The target is a DUF3850 domain-containing protein from Providencia.

Target sequence: MGDIHELKCLAEHFNAALNEGKKAEFRRNDRDFKVGDVMVLSKVIERQSSLLPSNERFFSGYEKTGRKLICLILNVTKVNDVYIELNSLPEFVMISFRIVYVEDNYDT

Starting minibinder sequence: QKPMTKSELKRELIETVKLFWEALQSAEEEYSDDDDDDYESVSKEVIALQDRIWDLFQKLQAMQ

Predicted complex (target, then binder):
């Protein structure tokens, strides 16, 4: 039985995975992603104060929409092994996945 | 106009991954006091670099 990794995903990135055929994700390998694991991409939107008189936005958190992509990991490539110049950096992976299911849950 | 060579794509990939790591560290500093674990998915700069890295990686894999 594979592990389940829940990740937050900004709406634009979520929509690209769902609608534009992008079925891979580059990430720092901080969770030991393995083939056969499930990756849950939780769609979030950026929360911002609407009352600030500034033309610069500041971050005040994010809000979960209740939409999720349930993805099966099909391949994990250690990018540093392919390009050894990266070995001075943390381990990064290219994760290939397939969307198995789209979950729509609204919270009140 | 002219397509990038494999060597040029590789150099750009390496540089872009370095930028990604720097941007990720900055995002962690900025967002660290709310939720505890997943800043890679909440910074537009980080996401743009992820997308560029994916594009470069796919091009390089297609050449070899």
């Amino acid at each position: 039985m594979g592990d389940i990794h829940e990740l937050k995903c900004l709406a634009e990135h979520f929509n690209a995975a769902l609608n534009e055929g992008k079925k891979a994700e580059f990430r720092r390998n901080d969770r030991d992603f393995k083939v056969g694991d499930v990756m849950v991409l939780s769609k979030v939107i950026e929360r911002q104060s609407s009352l600030l008189p500034s033309n610069e936005r500041f971050f005040s958190g994010y809000e979960k929409t209740g939409r999720k992509l349930i993805c099966l990991i099909l391949n994990v490539t250690k990018v540093n092994d392919v390009y050894i110049e990266l070995n001075s950096l943390p381990e990064f992976v290219m994760i290939s996945f397939r969307i198995v299911y789209v979950e729509d849950n609204y919270d009140t | 106009q002219k397509p990038m060579t494999k060597s040029e794509l590789k150099r750009e990939l390496i540089e872009t991954v370095k930028l990604f790591w720097e941007a990720l560290q900055s995002a962690e500093e900025e967002y660290s006091d709310d939720d505890d674990d997943d800043y890679e998915s909440v910074s537009k700069e980080v996401i743009a670099l992820q997308d560029r890295i994916w594009d470069l990686f796919q091009k390089l894999q297609a050449m070899q």

Every structure and outcome described here is a computed prediction, and none rests on a binding measurement.

## Variant 1: positions 31, 40 and 53

The binder's Tyr31 and Ile53 rest on target Phe59 and Phe26, while its loop residue Glu40 pairs with target Arg27 and hydrogen-bonds to the Arg28 backbone. What does p.Tyr31Phe/p.Glu40Asn/p.Ile53Trp do?

Result: It scores far below the starting design, which remains the parent. No reliable docked structure emerges. Lost charge at 40 or excess bulk at 53 could be responsible.

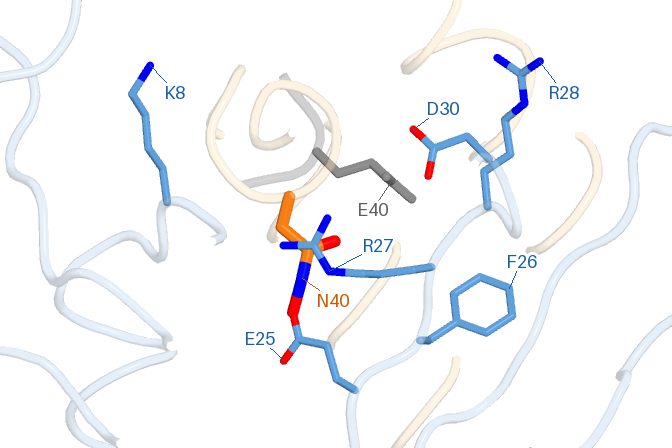
Binder p.Glu40Asn near target Arg27, Arg28 and Asp30, with the old side chain gray, the new one orange and target residues blue. Each close-up shows one of several predicted models, with close polar atoms joined by dashes; only those that persist from model to model count as bonds in the text.

## Variant 2: positions 35, 44 and 47

Binder Asp35 has no lasting contact, Lys44 grazes target Leu10 and Glu46, and Ile47 lies against target Leu10 and His13. How does p.Asp35Glu/p.Lys44Ile/p.Ile47Thr fare?

Result: Predicted binding is essentially unchanged. Thr47 keeps the same partners, while Glu35 and Ile44 only brush the target, so little seems gained or lost.

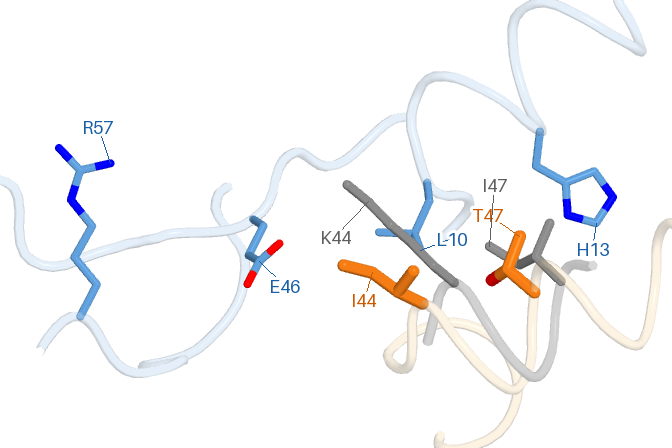
Binder p.Ile47Thr and p.Lys44Ile near target Leu10, His13 and Glu46.

## Variant 3: positions 35 and 41

Binder Ser41 hydrogen-bonds to target Arg27 and to the backbone at Lys8 and Leu10. Does p.Asp35Ala/p.Ser41Thr, which also trims the unengaged Asp35, make a difference?

Result: It scores level with the parent. Ala35 stays free, and Thr41 holds target Lys8 but loses the other hydrogen bonds, which are apparently dispensable here.

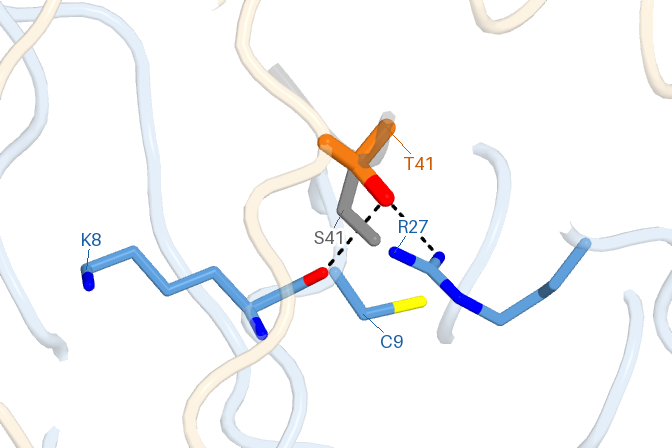
Binder p.Ser41Thr beside target Lys8, Cys9 and Arg27.

## Variant 4: positions 14 and 34

Ile14, on the binder's first helix, lies against target Glu85 and Leu86; loop residue Asp34 has no regular partner. What follows from p.Ile14Lys/p.Asp34Tyr?

Result: Predicted affinity decreases. Tyr34 reaches target Phe59 and Ser60, and Lys14 keeps the old neighbours, but binder Lys10 loses its salt bridge to target Glu85. A charge may sit poorly against Leu86, though the tyrosine could also be at fault.

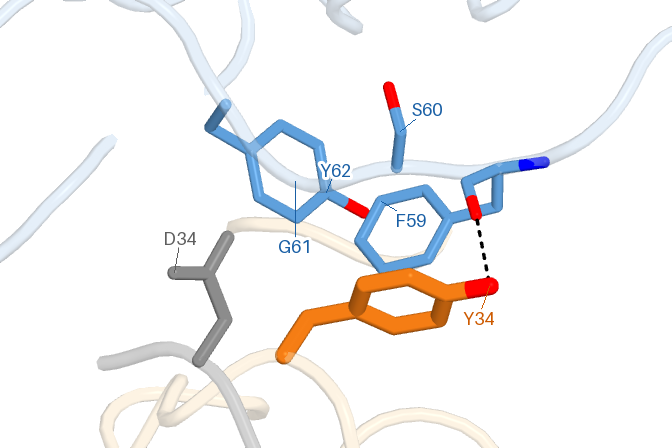
Binder p.Asp34Tyr beside target Phe59, Ser60 and Tyr62.

## Variant 5: positions 42, 50 and 53

Binder Val42 touches target Tyr62. On the binder's second helix, Gln50 hydrogen-bonds to the backbone of target Phe26, and Ile53 leans on that residue. How is p.Val42Tyr/p.Gln50Phe/p.Ile53Leu received?

Result: The modelled interface deteriorates sharply. Tyr42 adds target Leu10, Phe50 spreads over His13, Glu25 and Phe26, and Leu53 stays on Phe26. Packing against target Arg27, Arg28 and Val79 is lost elsewhere, suggesting that the larger rings disturb the binder's seating.

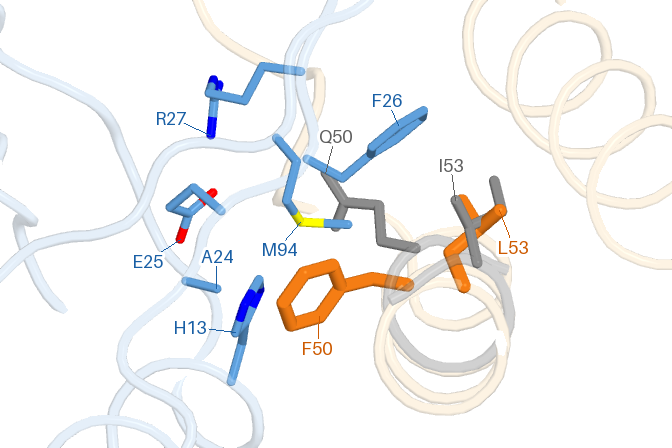
Binder p.Gln50Phe and p.Ile53Leu near target His13, Glu25 and Phe26.

## Variant 6: positions 20 and 40

Binder Phe20 sits against target Phe26 and Phe92, and Glu40 pairs with target Arg27 while lying close to the like-charged Asp30. Does p.Phe20Met/p.Glu40Leu help or hurt?

Result: It comes out behind in the prediction. Met20 keeps both aromatic partners, but Leu40 merely skims target Arg28. Losing the salt bridge and backbone hydrogen bond probably outweighs any relief from repulsion, and methionine may also fit less snugly than a ring.

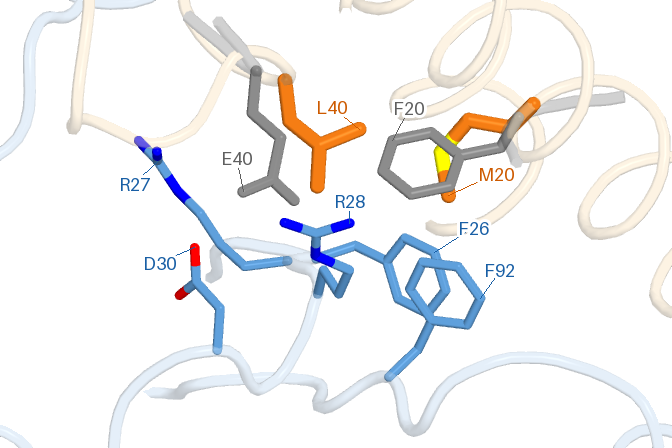
Binder p.Phe20Met and p.Glu40Leu with target Phe26, Arg27, Arg28 and Phe92.

## Variant 7: positions 13 and 14

Binder Leu13 covers target Tyr83, and Ile14 meets target Glu85 and Leu86. What happens when p.Leu13Gly/p.Ile14Val shrinks both?

Result: Predicted affinity holds steady. Gly13 hardly reaches Tyr83, but binder Val14 and Val17 now touch it, and binder Lys18 meets Leu86. These neighbours may compensate, even though the salt bridge to Glu85 disappears.

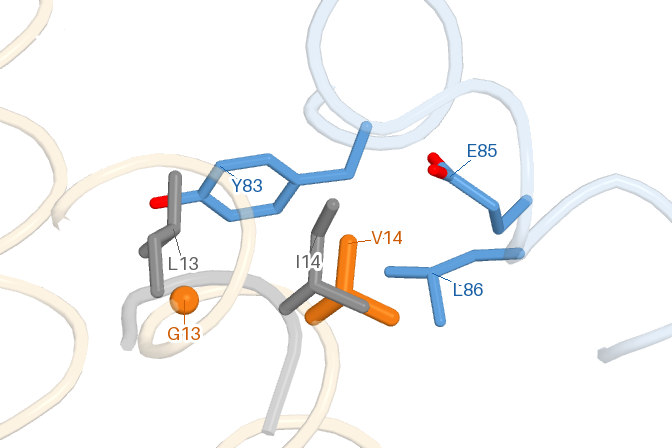
Binder p.Ile14Val and p.Leu13Gly facing target Tyr83, Glu85 and Leu86.

## Variant 8: positions 20 and 21

Binder Phe20 contacts target Phe26 and Phe92, and Trp21 contacts target Arg28, Pro90 and Phe92. Where does p.Phe20His/p.Trp21Arg lead?

Result: Predicted binding is reduced, and the binder shifts position. His20 trades Phe26 for target Leu89, while Arg21 finds no stable partner. This largely nonpolar patch seems to prefer hydrophobic rings, and target Arg28 may repel another arginine.

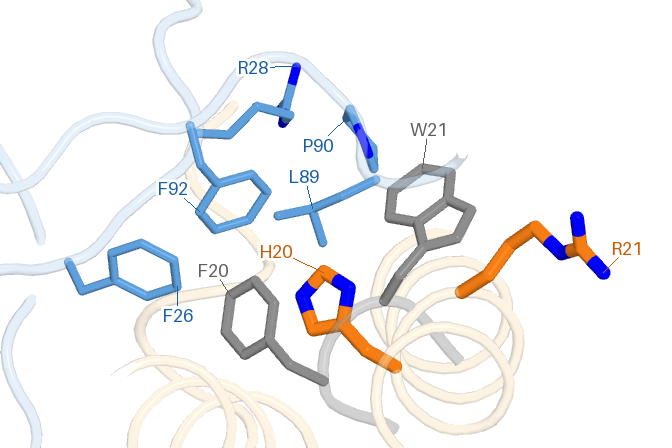
Binder p.Phe20His and p.Trp21Arg near target Phe26, Arg28, Pro90 and Phe92.

## Variant 9: positions 10, 44 and 58

Binder Lys10 lies on target Tyr83 and pairs with Glu85, Lys44 grazes target Leu10 and Glu46, and Gln58 has no consistent contact. What comes of p.Lys10Arg/p.Lys44Arg/p.Gln58Lys?

Result: The modelled interface improves, and this variant becomes the parent. Arg10 keeps the same partners and Lys58 stays free. Arg44 settles against target Leu10 and forms salt bridges with Glu12 and Glu46. Arginine's broad charged tip can span neighbouring carboxylates, making this the likeliest source of the gain, although no variant isolates it.

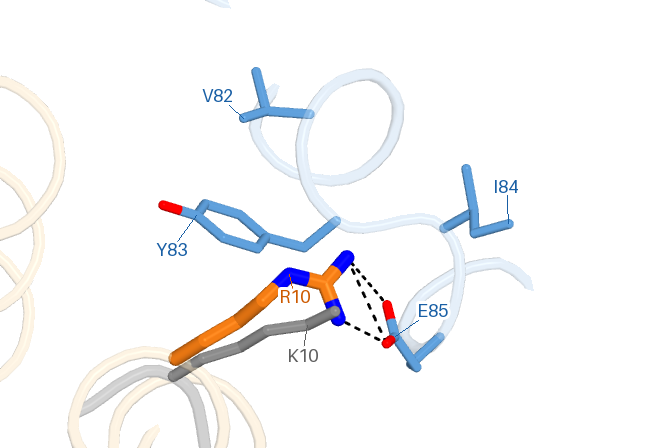
Binder p.Lys10Arg beside target Tyr83 and Glu85.

## Variant 10: positions 39, 47 and 50

Binder Tyr39 is unengaged, Ile47 touches target Leu10 and His13, and Gln50 both rests on target Phe26 and bonds to its backbone. Does p.Tyr39Met/p.Ile47Val/p.Gln50Ser change the outlook?

Result: The variant and its parent score about alike. Met39 remains free, Val47 retains only His13, and Ser50 preserves the hydrogen bond. Packing on target Leu7 and Leu10 thins, perhaps offset by binder Asp51 engaging target His13 and Lys22.

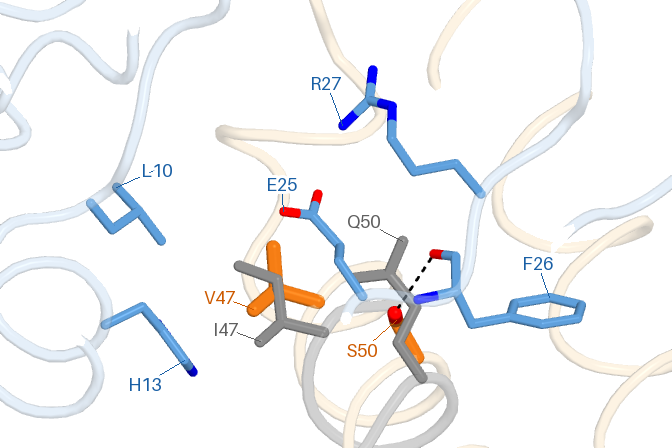
Binder p.Ile47Val and p.Gln50Ser with target Leu10, His13 and Phe26.

## Variant 11: positions 50 and 57

Binder Gln50 still bonds to and lies against target Phe26, while Phe57 contacts target Tyr83 and Met94. What is the effect of p.Gln50Ala/p.Phe57Trp?

Result: Predicted affinity increases, and both replacements pass into a new parent. Ala50 gives up the hydrogen bond but stays against Phe26. Trp57 keeps the old partners and adds target Thr77, Val79 and Val82. The larger ring plausibly fills this mostly hydrophobic surface better, though the alanine may share the credit.

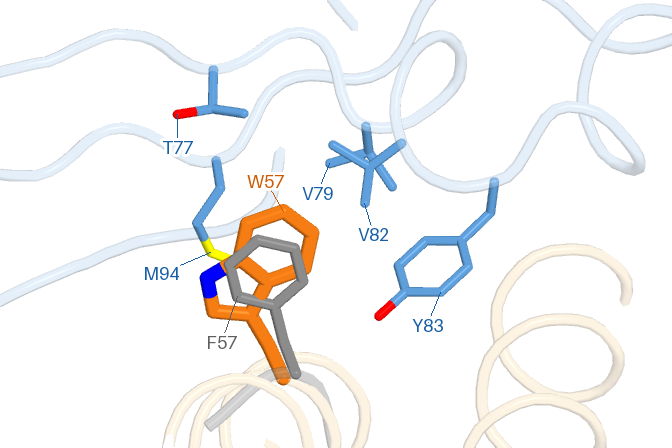
Binder p.Phe57Trp among target Thr77, Val79, Val82, Tyr83 and Met94.

## Variant 12: positions 31 and 34

Binder Tyr31 rests on target Phe59, and Asp34 now brushes target Lys8, Phe59 and Tyr62. How does p.Tyr31Asn/p.Asp34Leu compare?

Result: The prediction shows no real change. Asn31 almost lets go of Phe59 as Leu34 moves against it, so one nonpolar contact may stand in for another.

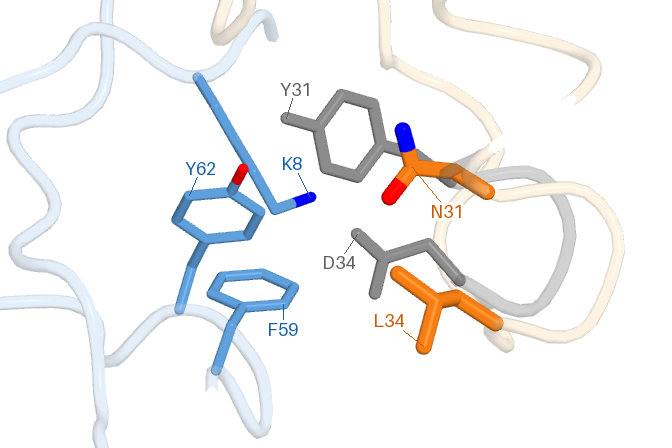
Binder p.Asp34Leu and p.Tyr31Asn near target Lys8, Phe59 and Tyr62.

## Variant 13: positions 13, 24 and 50

Binder Leu13, Leu24 and Ala50 lie against target Tyr83, Arg28 and Phe26, respectively. What does p.Leu13Arg/p.Leu24His/p.Ala50Tyr bring?

Result: It falls far behind in the prediction, with no dependable placement on the target. As in variant 5, a ring at 50 accompanies a large drop, hinting at limited room. Making the leucine positions polar could also contribute.

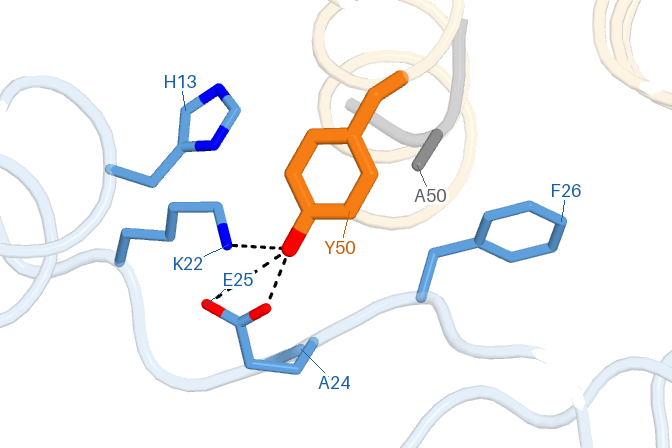
Binder p.Ala50Tyr near target His13, Glu25 and Phe26.

## Variant 14: positions 28 and 53

Binder Glu28 forms a salt bridge with target Arg28, and Ile53 presses on target Phe26. What if p.Glu28Asp/p.Ile53Val shortens each by a carbon?

Result: The variant scores below the parent. Both interactions persist, so the contacts offer no clear explanation. A looser fit is possible, as is the weaker tendency of aspartate and valine to form helices.

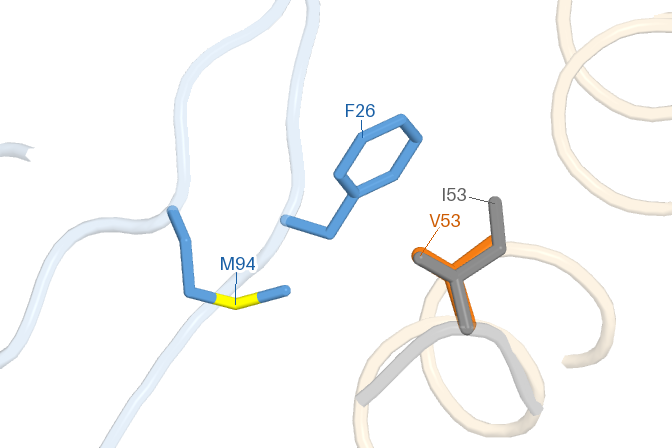
Binder p.Ile53Val beside target Phe26 and Met94.

## Variant 15: positions 34, 42 and 54

Binder Asp34 skims target Phe59 and its surroundings, Val42 nestles among target Lys8, Leu10 and Tyr62, and Trp54 covers target Ala24 and Met94. How does p.Asp34Leu/p.Val42Thr/p.Trp54Val turn out?

Result: Predicted binding stays much the same. Leu34 again meets Phe59, and Thr42 loses Leu10 but gains a backbone hydrogen bond with Tyr62. Val54 keeps the old partners and adds target Glu25, suggesting that a large ring is not essential there.

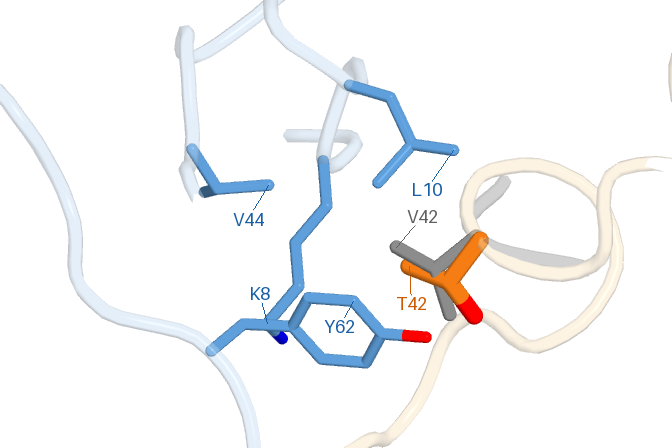
Binder p.Val42Thr near target Lys8, Leu10 and Tyr62.

## Variant 16: positions 42 and 47

Binder Val42 contacts target Lys8, Leu10 and Tyr62, and Ile47 touches target His13. What does the pairing p.Val42Thr/p.Ile47Val produce?

Result: The modelled interface deteriorates. Val47 keeps His13, but Thr42 and binder Arg44 both lose target Leu10, and the hydrogen bond with Tyr62 seen in variant 15 is absent. Each replacement was tolerated in other company, so the cost may come from combining them or from missing compensation.

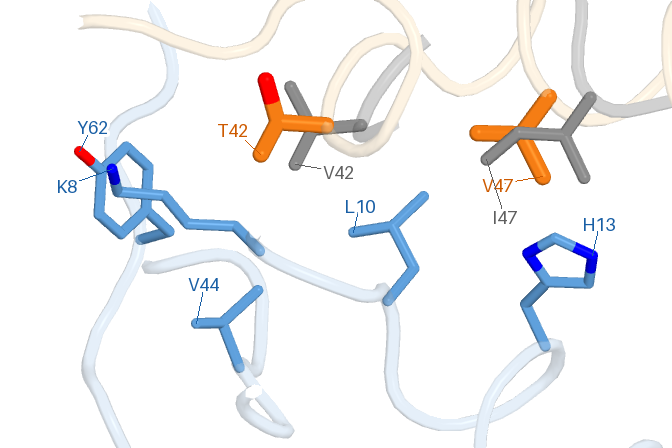
Binder p.Val42Thr and p.Ile47Val with target Lys8, Leu10, His13 and Tyr62.

## What this target wants from a binder

The best design in the predictions is variant 11, which scores above the start and carries p.Lys10Arg/p.Lys44Arg/p.Gln50Ala/p.Phe57Trp/p.Gln58Lys.

Its sequence: QKPMTKSELRRELIETVKLFWEALQSAEEEYSDDDDDDYESVSREVIALADRIWDLWKKLQAMQ

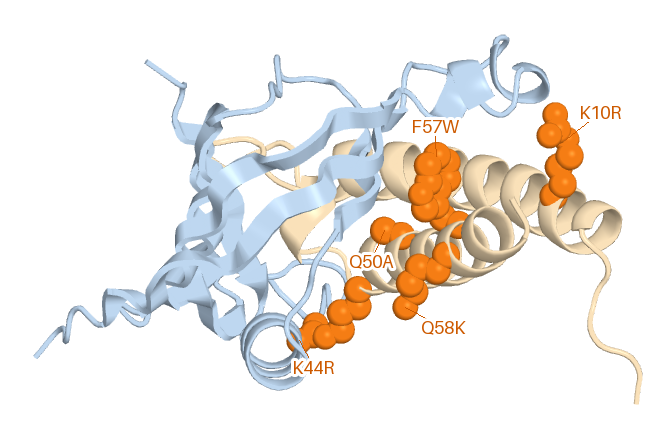
The whole final complex, with the target pale blue, the binder pale orange and side chains that differ from the start as orange spheres.

The predictions favor a hydrophobic face over target Phe26, Tyr83, Leu86, Phe92 and Met94. The binder supplies it with aromatic rings at 20 and 21, aliphatic side chains at 14 and 17, isoleucine at 53, a compact residue at 50 and tryptophan at 57, which extends to target Val79 and Val82.

Around that face they favor matched charges: binder Arg44 between target Glu12 and Glu46, Arg10 by target Glu85, Asp38 and Glu40 at target Arg27, and Glu28 at target Arg28. Binder Val42 helps cover target Leu10, while positions 35 and 39 appear permissive.

Since replacements always come in groups, the cautions are inferences. The predictions argue against rings at binder position 50, polar residues at 20 and 21, a positive charge at 13 or 14, removing the acid at 40, replacing Ile53, and pairing Thr42 with Val47.